The target is [ribosomal protein bS18]-alanine N-acetyltransferase from Gammaproteobacteria.

Target sequence: MSKTITIQPLLASHISQLDELYPPAQSPTLDFLSRVLNKPTGRSWCIVESEQVIGVAWFSVVGTEAEIIDIRVSANHRRRGYGHRLLHDSVSVLSSHGIQTVFLEVRCTNTAAISLYEKLGFAAIARREDYYEASAGLEDALVMRRQS

Starting binder sequence: DNEDWIKFIRQLTARFLVDRGIKLNFDVYAVESGGKTTFYVVFFDSSYDEEFLEKLFDDLRKFLENFL

Here is the predicted structure of the unmutated complex.
């Protein structure tokens, strides 16, 4: 059976497939992400393999700027370039709609995600050490930006 | 869930400050009253004057309202 990979807007018909991708014990929760998507600013794309949703990217868009809220690929489909393809195509669509700048925040220790973002043209613009000290956390974060 | 929203507001606030070159410690918390949840951003340890901070709060509020 040939494998078919598409990237498309997340539809209501896809929601029933997301429970495995977003187990209840993990943050962010699907309930939160769905509420963000339902706002006028919400945007989401999924990557589909043979009619199965295997990854989702969630954004919030205001003016010409977008924020990545979450991107996730099924554990069974990781390390196959699907995260890169999903994010690349999603950001390309945003750019075609006039989005000039995309932002995200990522933990400094998440080197795999940082590498993915750098390959897609994101660059770190700040490190938030003081942010985690105030919240009693010990993890630093990078604020990253991609400009069209 | 309030924790996801707090994290989102923290992420947005951090980006807001970074874009403006402002180094300022902050925290975000939620208050639930009368069936409504209100989110607060509190700044700490600032060498900035009060007038600057008042304008910053107003600008931050407007920025966050676009996302929330």
């Amino acid at each position: 059976m040939s494998k078919t990979i598409t990237i498309q807007p997340l539809l209501a018909s896809h929601i029933s497939q997301l429970d495995e991708l977003y187990p209840p014990a993990q943050s962010p929760t699907l309930d939160f992400l769905s509420r963000v998507l339902n706002k006028p600013t919400g945007r989401s794309w999924c990557i589909v393999e043979s009619e199965q949703v295997i990854g989702v990217a969630w954004f919030s868009v205001v003016g010409t700027e977008a924020e990545i809220i979450d991107i996730r690929v099924s554990a069974n489909h990781r390390r196959r370039g699907y995260g890169h393809r999903l994010l690349h195509d999603s950001v390309s669509v945003l750019s075609s709609h006039g989005i000039q700048t995309v932002f995200l925040e990522v933990r400094c220790t998440n080197t795999a995600a940082i590498s993915l973002y750098e390959k897609l043209g994101f660059a770190a613009i700040a490190r938030r050490e003081d942010y985690y000290e105030a919240s009693a956390g010990l993890e630093d974060a990078l604020v990253m930006r991609r400009q069209s | 869930d309030n924790e996801d929203w707090i994290k989102f507001i923290r992420q947005l606030t951090a980006r807001f400050l970074v874009d403006r070159g402002i180094k300022l410690n902050f925290d975000v918390y939620a208050v639930e009253s009368g069936g409504k949840t209100t989110f607060y951003v509190v700044f700490f340890d600032s060498s900035y004057d009060e007038e600057f901070l008042e304008k910053l709060f107003d600008d931050l509020r407007k920025f966050l309202e676009n996302f929330l």

Every structure and binding outcome described here is a computed prediction, not a measurement.

The first mutant carries R10→K, V18→A and D49→P, and its predicted binding is stronger. On the binder's first helix, the smaller A18 keeps target I125 and trades target A126 for V143, while K10 gives up arginine's contact with target Y131. Loop residue 49 stays clear of the target. Binder D19 also gains a salt bridge to target R145, and binder D27 settles against target Y132. The trimmed side chain may let the helix seat better, though no edit is isolated. This mutant becomes the working design.

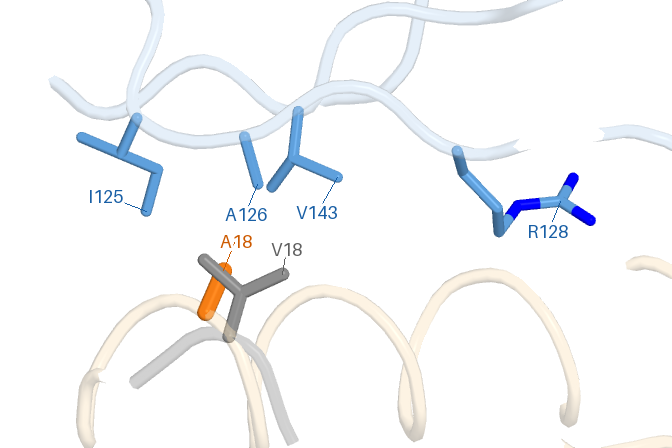
Binder edit V18→A beside target I125, A126, R128 and V143, with the old side chain gray, the new one orange and target residues blue. The close-ups each come from a single predicted structure, whose polar contacts are dashed; only those that persist from model to model count as bonds in the text.

With F8→L, L12→Q, D27→A and F63→N, the binder is predicted to bind far worse, and no reliable complex emerges. In the working design, F8 lies against target F32 and I69, and L12 against target E67. Shrinking one and making the other polar probably erodes the helix's hydrophobic face. The edits are dropped.

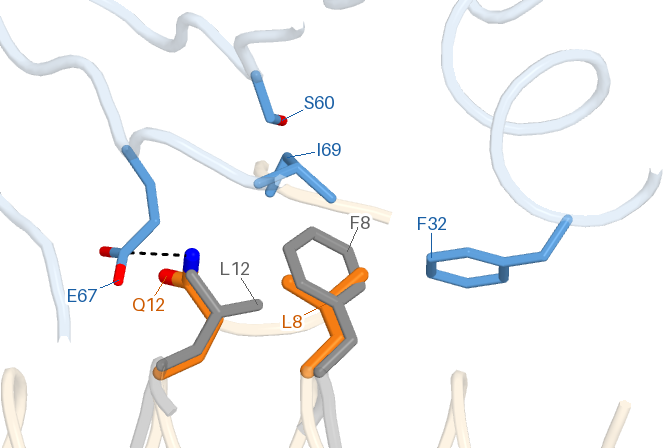
Binder edits F8→L and L12→Q with target F32, S60, E67 and I69.

Combining Q11→I, A18→L, D19→W and N66→V lowers predicted affinity sharply and leaves the binder's placement uncertain. Binder Q11 hydrogen-bonds to target E67 and the backbone of target I68, which an isoleucine side chain cannot do. Added bulk at 18 and 19 may also crowd the helix against the target. None is kept.

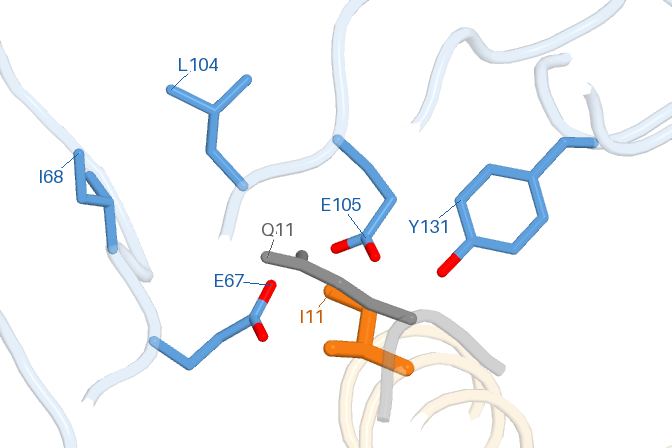
Binder edit Q11→I with target E67, I68, L104, E105 and Y131.

The set D4→E, L12→E, A18→S and D19→S is predicted to impair binding severely, with no dependable pose. Binder D4, early in the first helix, hydrogen-bonds to target loop residues S27 and T29, and glutamate may be too long for that geometry. E12 would also put a negative charge beside target E67. The working design stands.

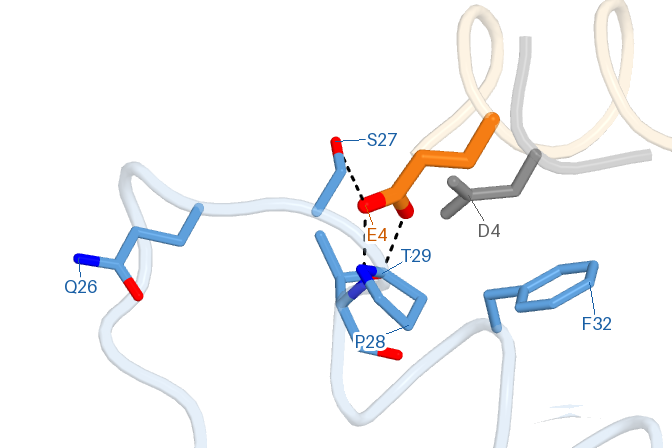
Binder edit D4→E with target Q26, S27, P28, T29 and F32.

Predicted binding is also much weaker for D4→K, K7→M and L12→A, which cannot be placed with confidence and are discarded. Both D4 and K7 of the binder hydrogen-bond to target S27. Lysine cannot accept hydrogen bonds as aspartate does, and methionine cannot donate them as lysine does, so the hold on this loop is probably lost.

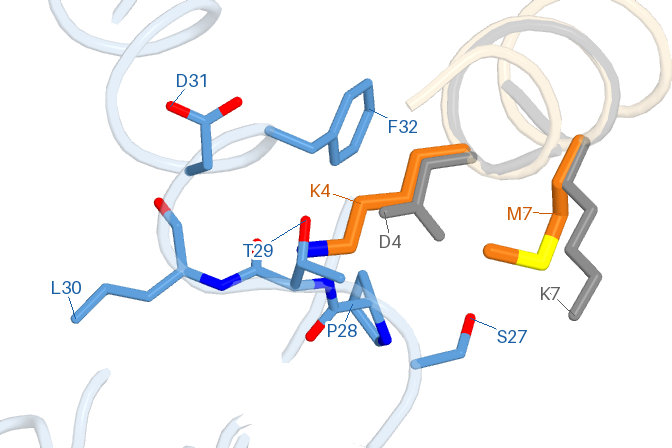
Binder edits D4→K and K7→M, laid onto the working design's pose, with target residues S27 to F32.

The mutant with D4→N, K7→F, L12→I and F44→L is predicted to bind worse. Binder N4 keeps the bond to the backbone of target T29 but loses those to the S27 and T29 side chains. F7 abandons target S27 for the rings of target Y131 and Y132, while I12 still meets target E67. Binder Q11 gains bonds to target E105 and Y131, and binder W5 slips off target V36. The new contacts apparently do not repay the losses, and the mutant is set aside.

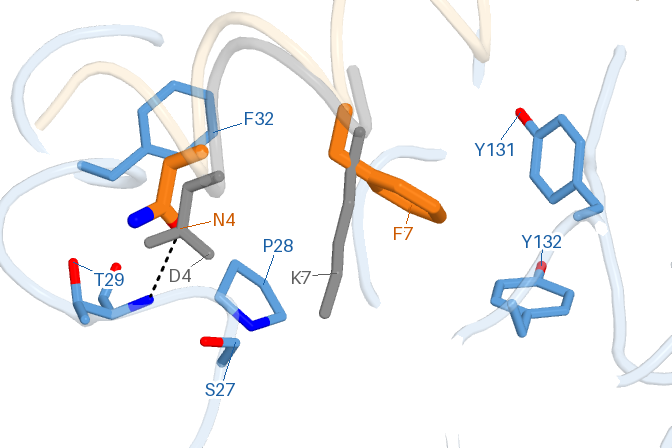
Binder edits D4→N and K7→F with target S27, P28, T29, F32, Y131 and Y132.

Together, D4→N, R15→H and D27→M are predicted to destabilize the complex greatly. Here N4 retains most of aspartate's contacts, but binder R15's salt bridges to target E65 and E67 become hydrogen bonds from histidine. Being shorter and mostly neutral, histidine is likely a poor partner for two carboxylates. M27 also leaves target Y132. These edits are not retained.

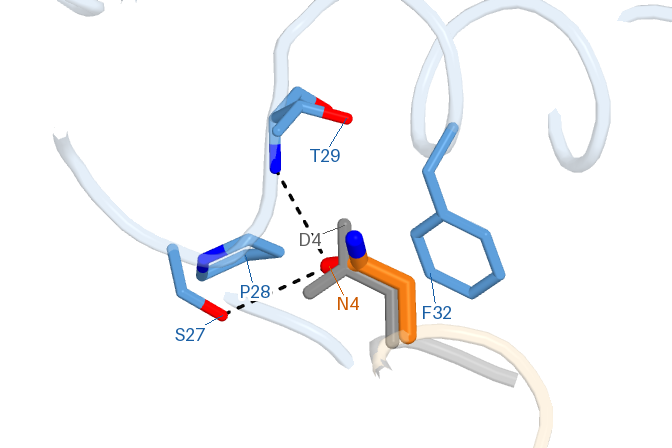
Binder edit D4→N with target S27, P28, T29 and F32.

For N25→K, F26→Y and N66→V, predicted affinity is lower. In the binder's loop, K25 now rests on target Y131, but Y26 only grazes target R128, against which phenylalanine sat firmly. On the second helix, V66 touches target V62 as asparagine did. These small shifts do not clearly explain the decline, and the working design stays.

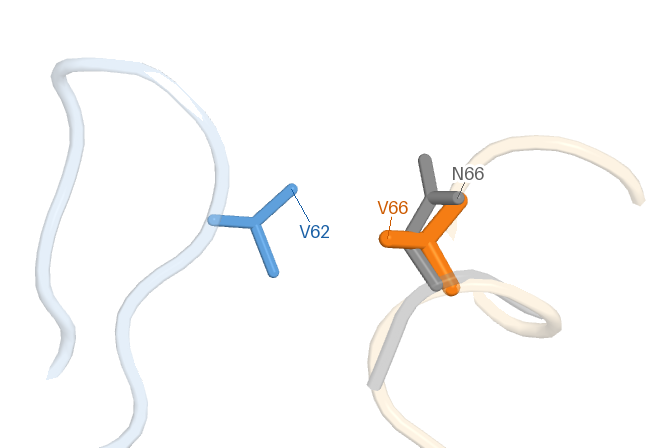
Binder edit N66→V beside target V62.

A mutant bearing D4→R, K7→L, R15→Q and A18→S is predicted to bind far worse and finds no convincing pose. It alters two polar anchors at once: the binder residues that bond to target S27, and the arginine that pairs with target E65 and E67. Either loss could be responsible, and the mutant is rejected.

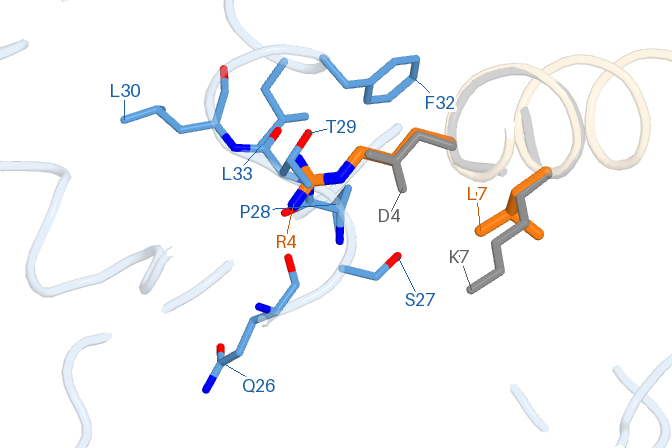
Binder edits D4→R and K7→L, laid onto the working design's pose, with target Q26 to L30, F32 and L33.

Predicted binding is about the same with Q11→R, F26→K and F44→E. Binder R11 forms a salt bridge with target E67 and bonds to the backbone of target I68 and I69, so arginine can fill glutamine's role as a donor. K26 loses target R128, which pairs with binder D27 instead. Gains and losses may cancel, and the working design is unchanged.

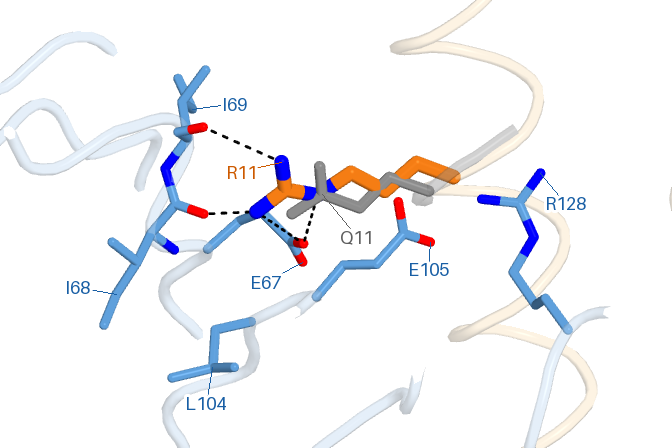
Binder edit Q11→R with target E67, I68, I69, L104, E105 and R128.

The edits Q11→L, A14→P, R15→M and L68→Q are predicted to impair binding heavily, leaving no trustworthy complex. Leucine and methionine offer target E65 and E67 neither charge nor hydrogen-bond donors, and proline at 14 probably distorts the binder's first helix. All are dropped.

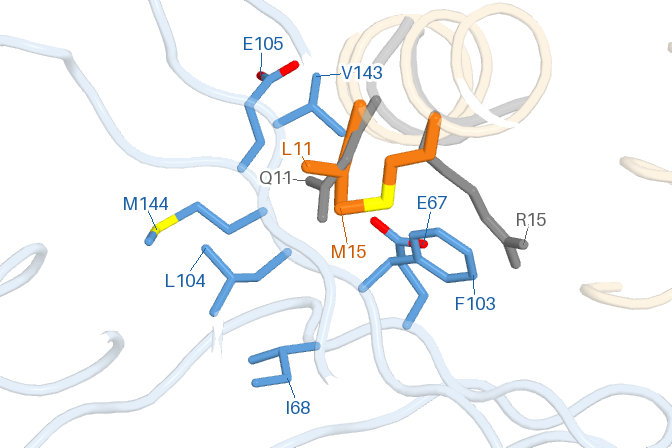
Binder edits R15→M and Q11→L, laid onto the working design's pose, with target E67, I68, F103, L104, E105, V143 and M144.

With Q11→V, A14→R, D27→Q and F67→V, predicted affinity falls steeply and the pose is unresolved. Binder A14 lies against target R128, where an arginine would add both bulk and like charge. The valines remove the polar group at 11 and the ring at 67 that covers target S60 and V62. The mutant is not adopted.

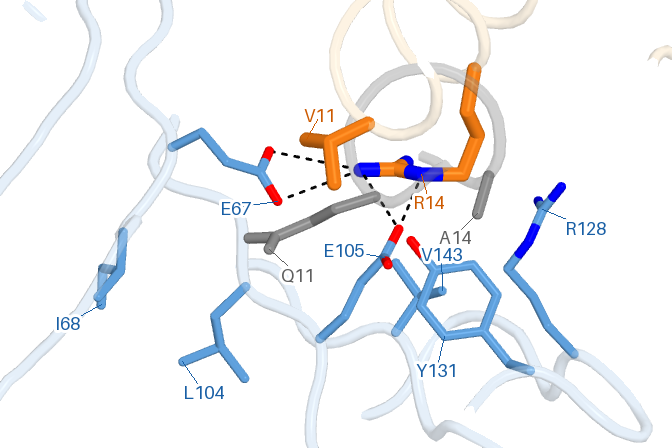
Binder edits Q11→V and A14→R with target E67, I68, L104, E105, R128, Y131 and V143.

The combination of D4→N, K7→Q and F67→L is predicted to bind much worse. N4 loses its bond to the side chain of target T29, and Q7 lets go of target S27. On the binder's second helix, L67 loses target V62 and merely brushes target K39 and S60, suggesting that this surface suits a broader side chain. The working design remains.

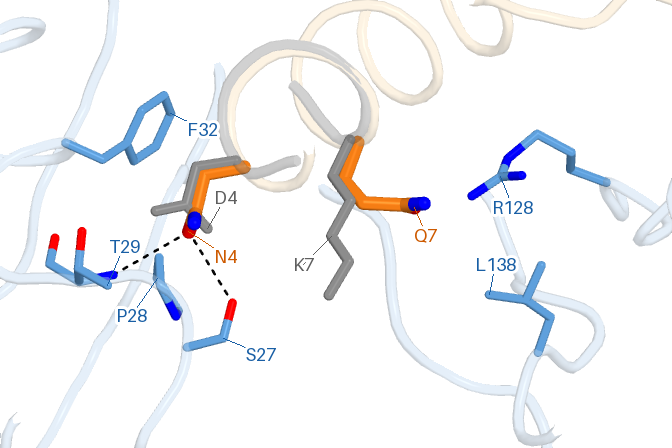
Binder edits D4→N and K7→Q with target S27, P28, T29, F32, R128 and L138.

Introducing L12→M, A14→S, R15→D and L68→Q is predicted to destabilize the complex severely. The binder adopts a different pose, in which residues 12, 14 and 15 have no lasting contacts and Q68 meets target S2 and T4. Repulsion between binder D15 and target E65 and E67 is a plausible cause. Nothing is carried forward.

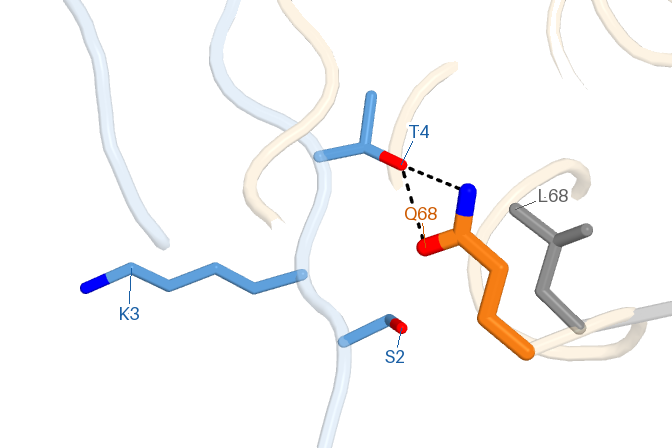
Binder edit L68→Q with target S2, K3 and T4, the working design laid onto the mutant's pose.

Predicted binding is far weaker for F8→I, A14→R, F26→Y and F67→Y, and no placement is reliable. Isoleucine, like leucine earlier, probably cannot match binder F8's coverage of target F32 and I69, although the arginine facing target R128 could equally be to blame. These edits are discarded.

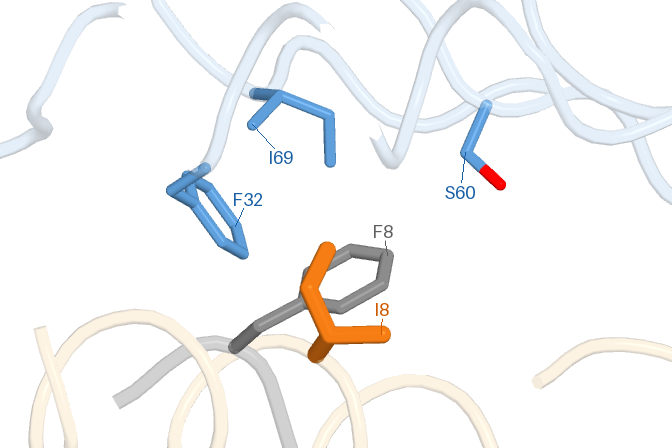
Binder edit F8→I with target F32, S60 and I69.

The set D19→V, N25→P, V42→P and F57→Q is predicted to improve binding. Binder V19 still lies on target F103. It gives up the salt bridge to target R145, but also removes a negative charge from beside target E65. A compact nonpolar residue may suit this spot, since tryptophan and serine appear only in mutants predicted to bind far worse. P25 rests on target Y131 and may stiffen the binder's loop, while 42 and 57 make no lasting target contact. The credit cannot be divided, and all four edits enter the working design.

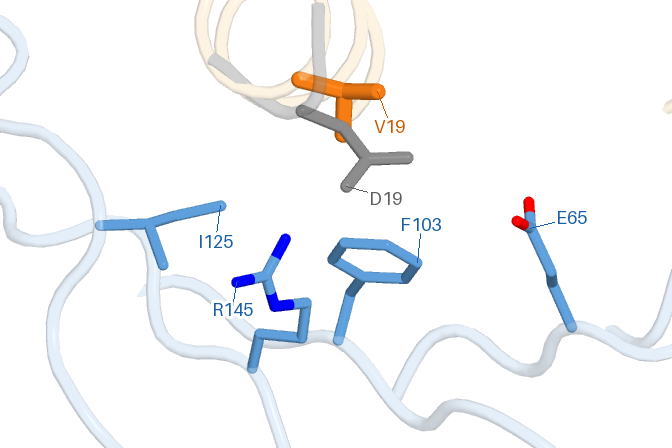
Binder edit D19→V with target E65, F103, I125 and R145.

The mutant with D4→Y, W5→Q, Q11→Y and R15→L is predicted to bind far worse, with no credible pose. Binder W5 spreads its rings over target F32, V36 and K39, a surface glutamine is unlikely to cover. The other edits replace three polar anchors, so the cause is probably shared. The working design is kept.

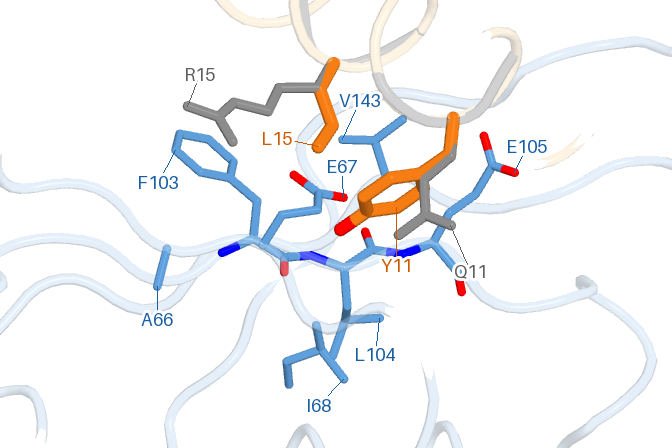
Binder edits Q11→Y and R15→L, laid onto the working design's pose, with target A66, E67, I68, F103, L104, E105 and V143.

With L24→V, P25→G, D58→E and N66→Q, predicted affinity is essentially unchanged. Binder Q66 keeps target V62, and 24 and 58 stay off the interface. G25 loses target Y131, which suggests that this contact is dispensable. The mutant is not adopted.

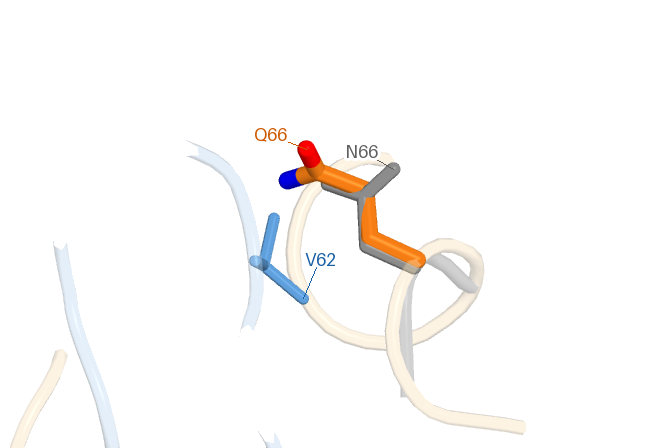
Binder edit N66→Q beside target V62.

The best design overall carries R10→K, V18→A, D19→V, N25→P, V42→P, D49→P and F57→Q. Its modelled interface is confident, and it is predicted to bind far better than the starting binder.

Final binder sequence: DNEDWIKFIKQLTARFLAVRGIKLPFDVYAVESGGKTTFYVPFFDSSYPEEFLEKLQDDLRKFLENFL

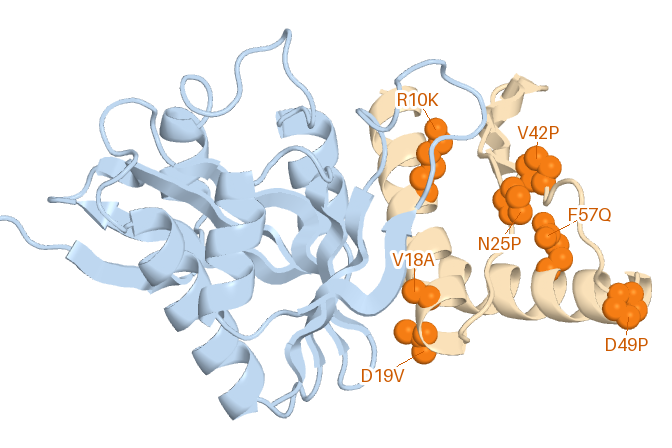
The final complex, with the target pale blue, the binder pale orange and side chains that differ from the start as orange spheres.

Because the edits come in groups, the preferences at single positions are inferences. The predictions favor a first helix with aspartate at 4 for the target's S27 and T29, and large aromatics at 5 and 8 around target F32. Facing target E65 and E67, they favor a long hydrogen-bond donor at 11, either glutamine or arginine, with leucine at 12 and arginine at 15. Farther along, compact nonpolar residues fit best: alanine at 14 against target R128, alanine at 18 against target I125 and V143, and valine at 19 against target F103. On the second helix, phenylalanine at 67 is preferred over target S60 and V62, while binder positions 25, 26 and 66 tolerate some change. The predictions disfavor shrinking the aromatics at 5, 8 and 67, making 11 or 15 nonpolar, adding bulk at 14 or 18, and placing acids opposite the target's glutamates.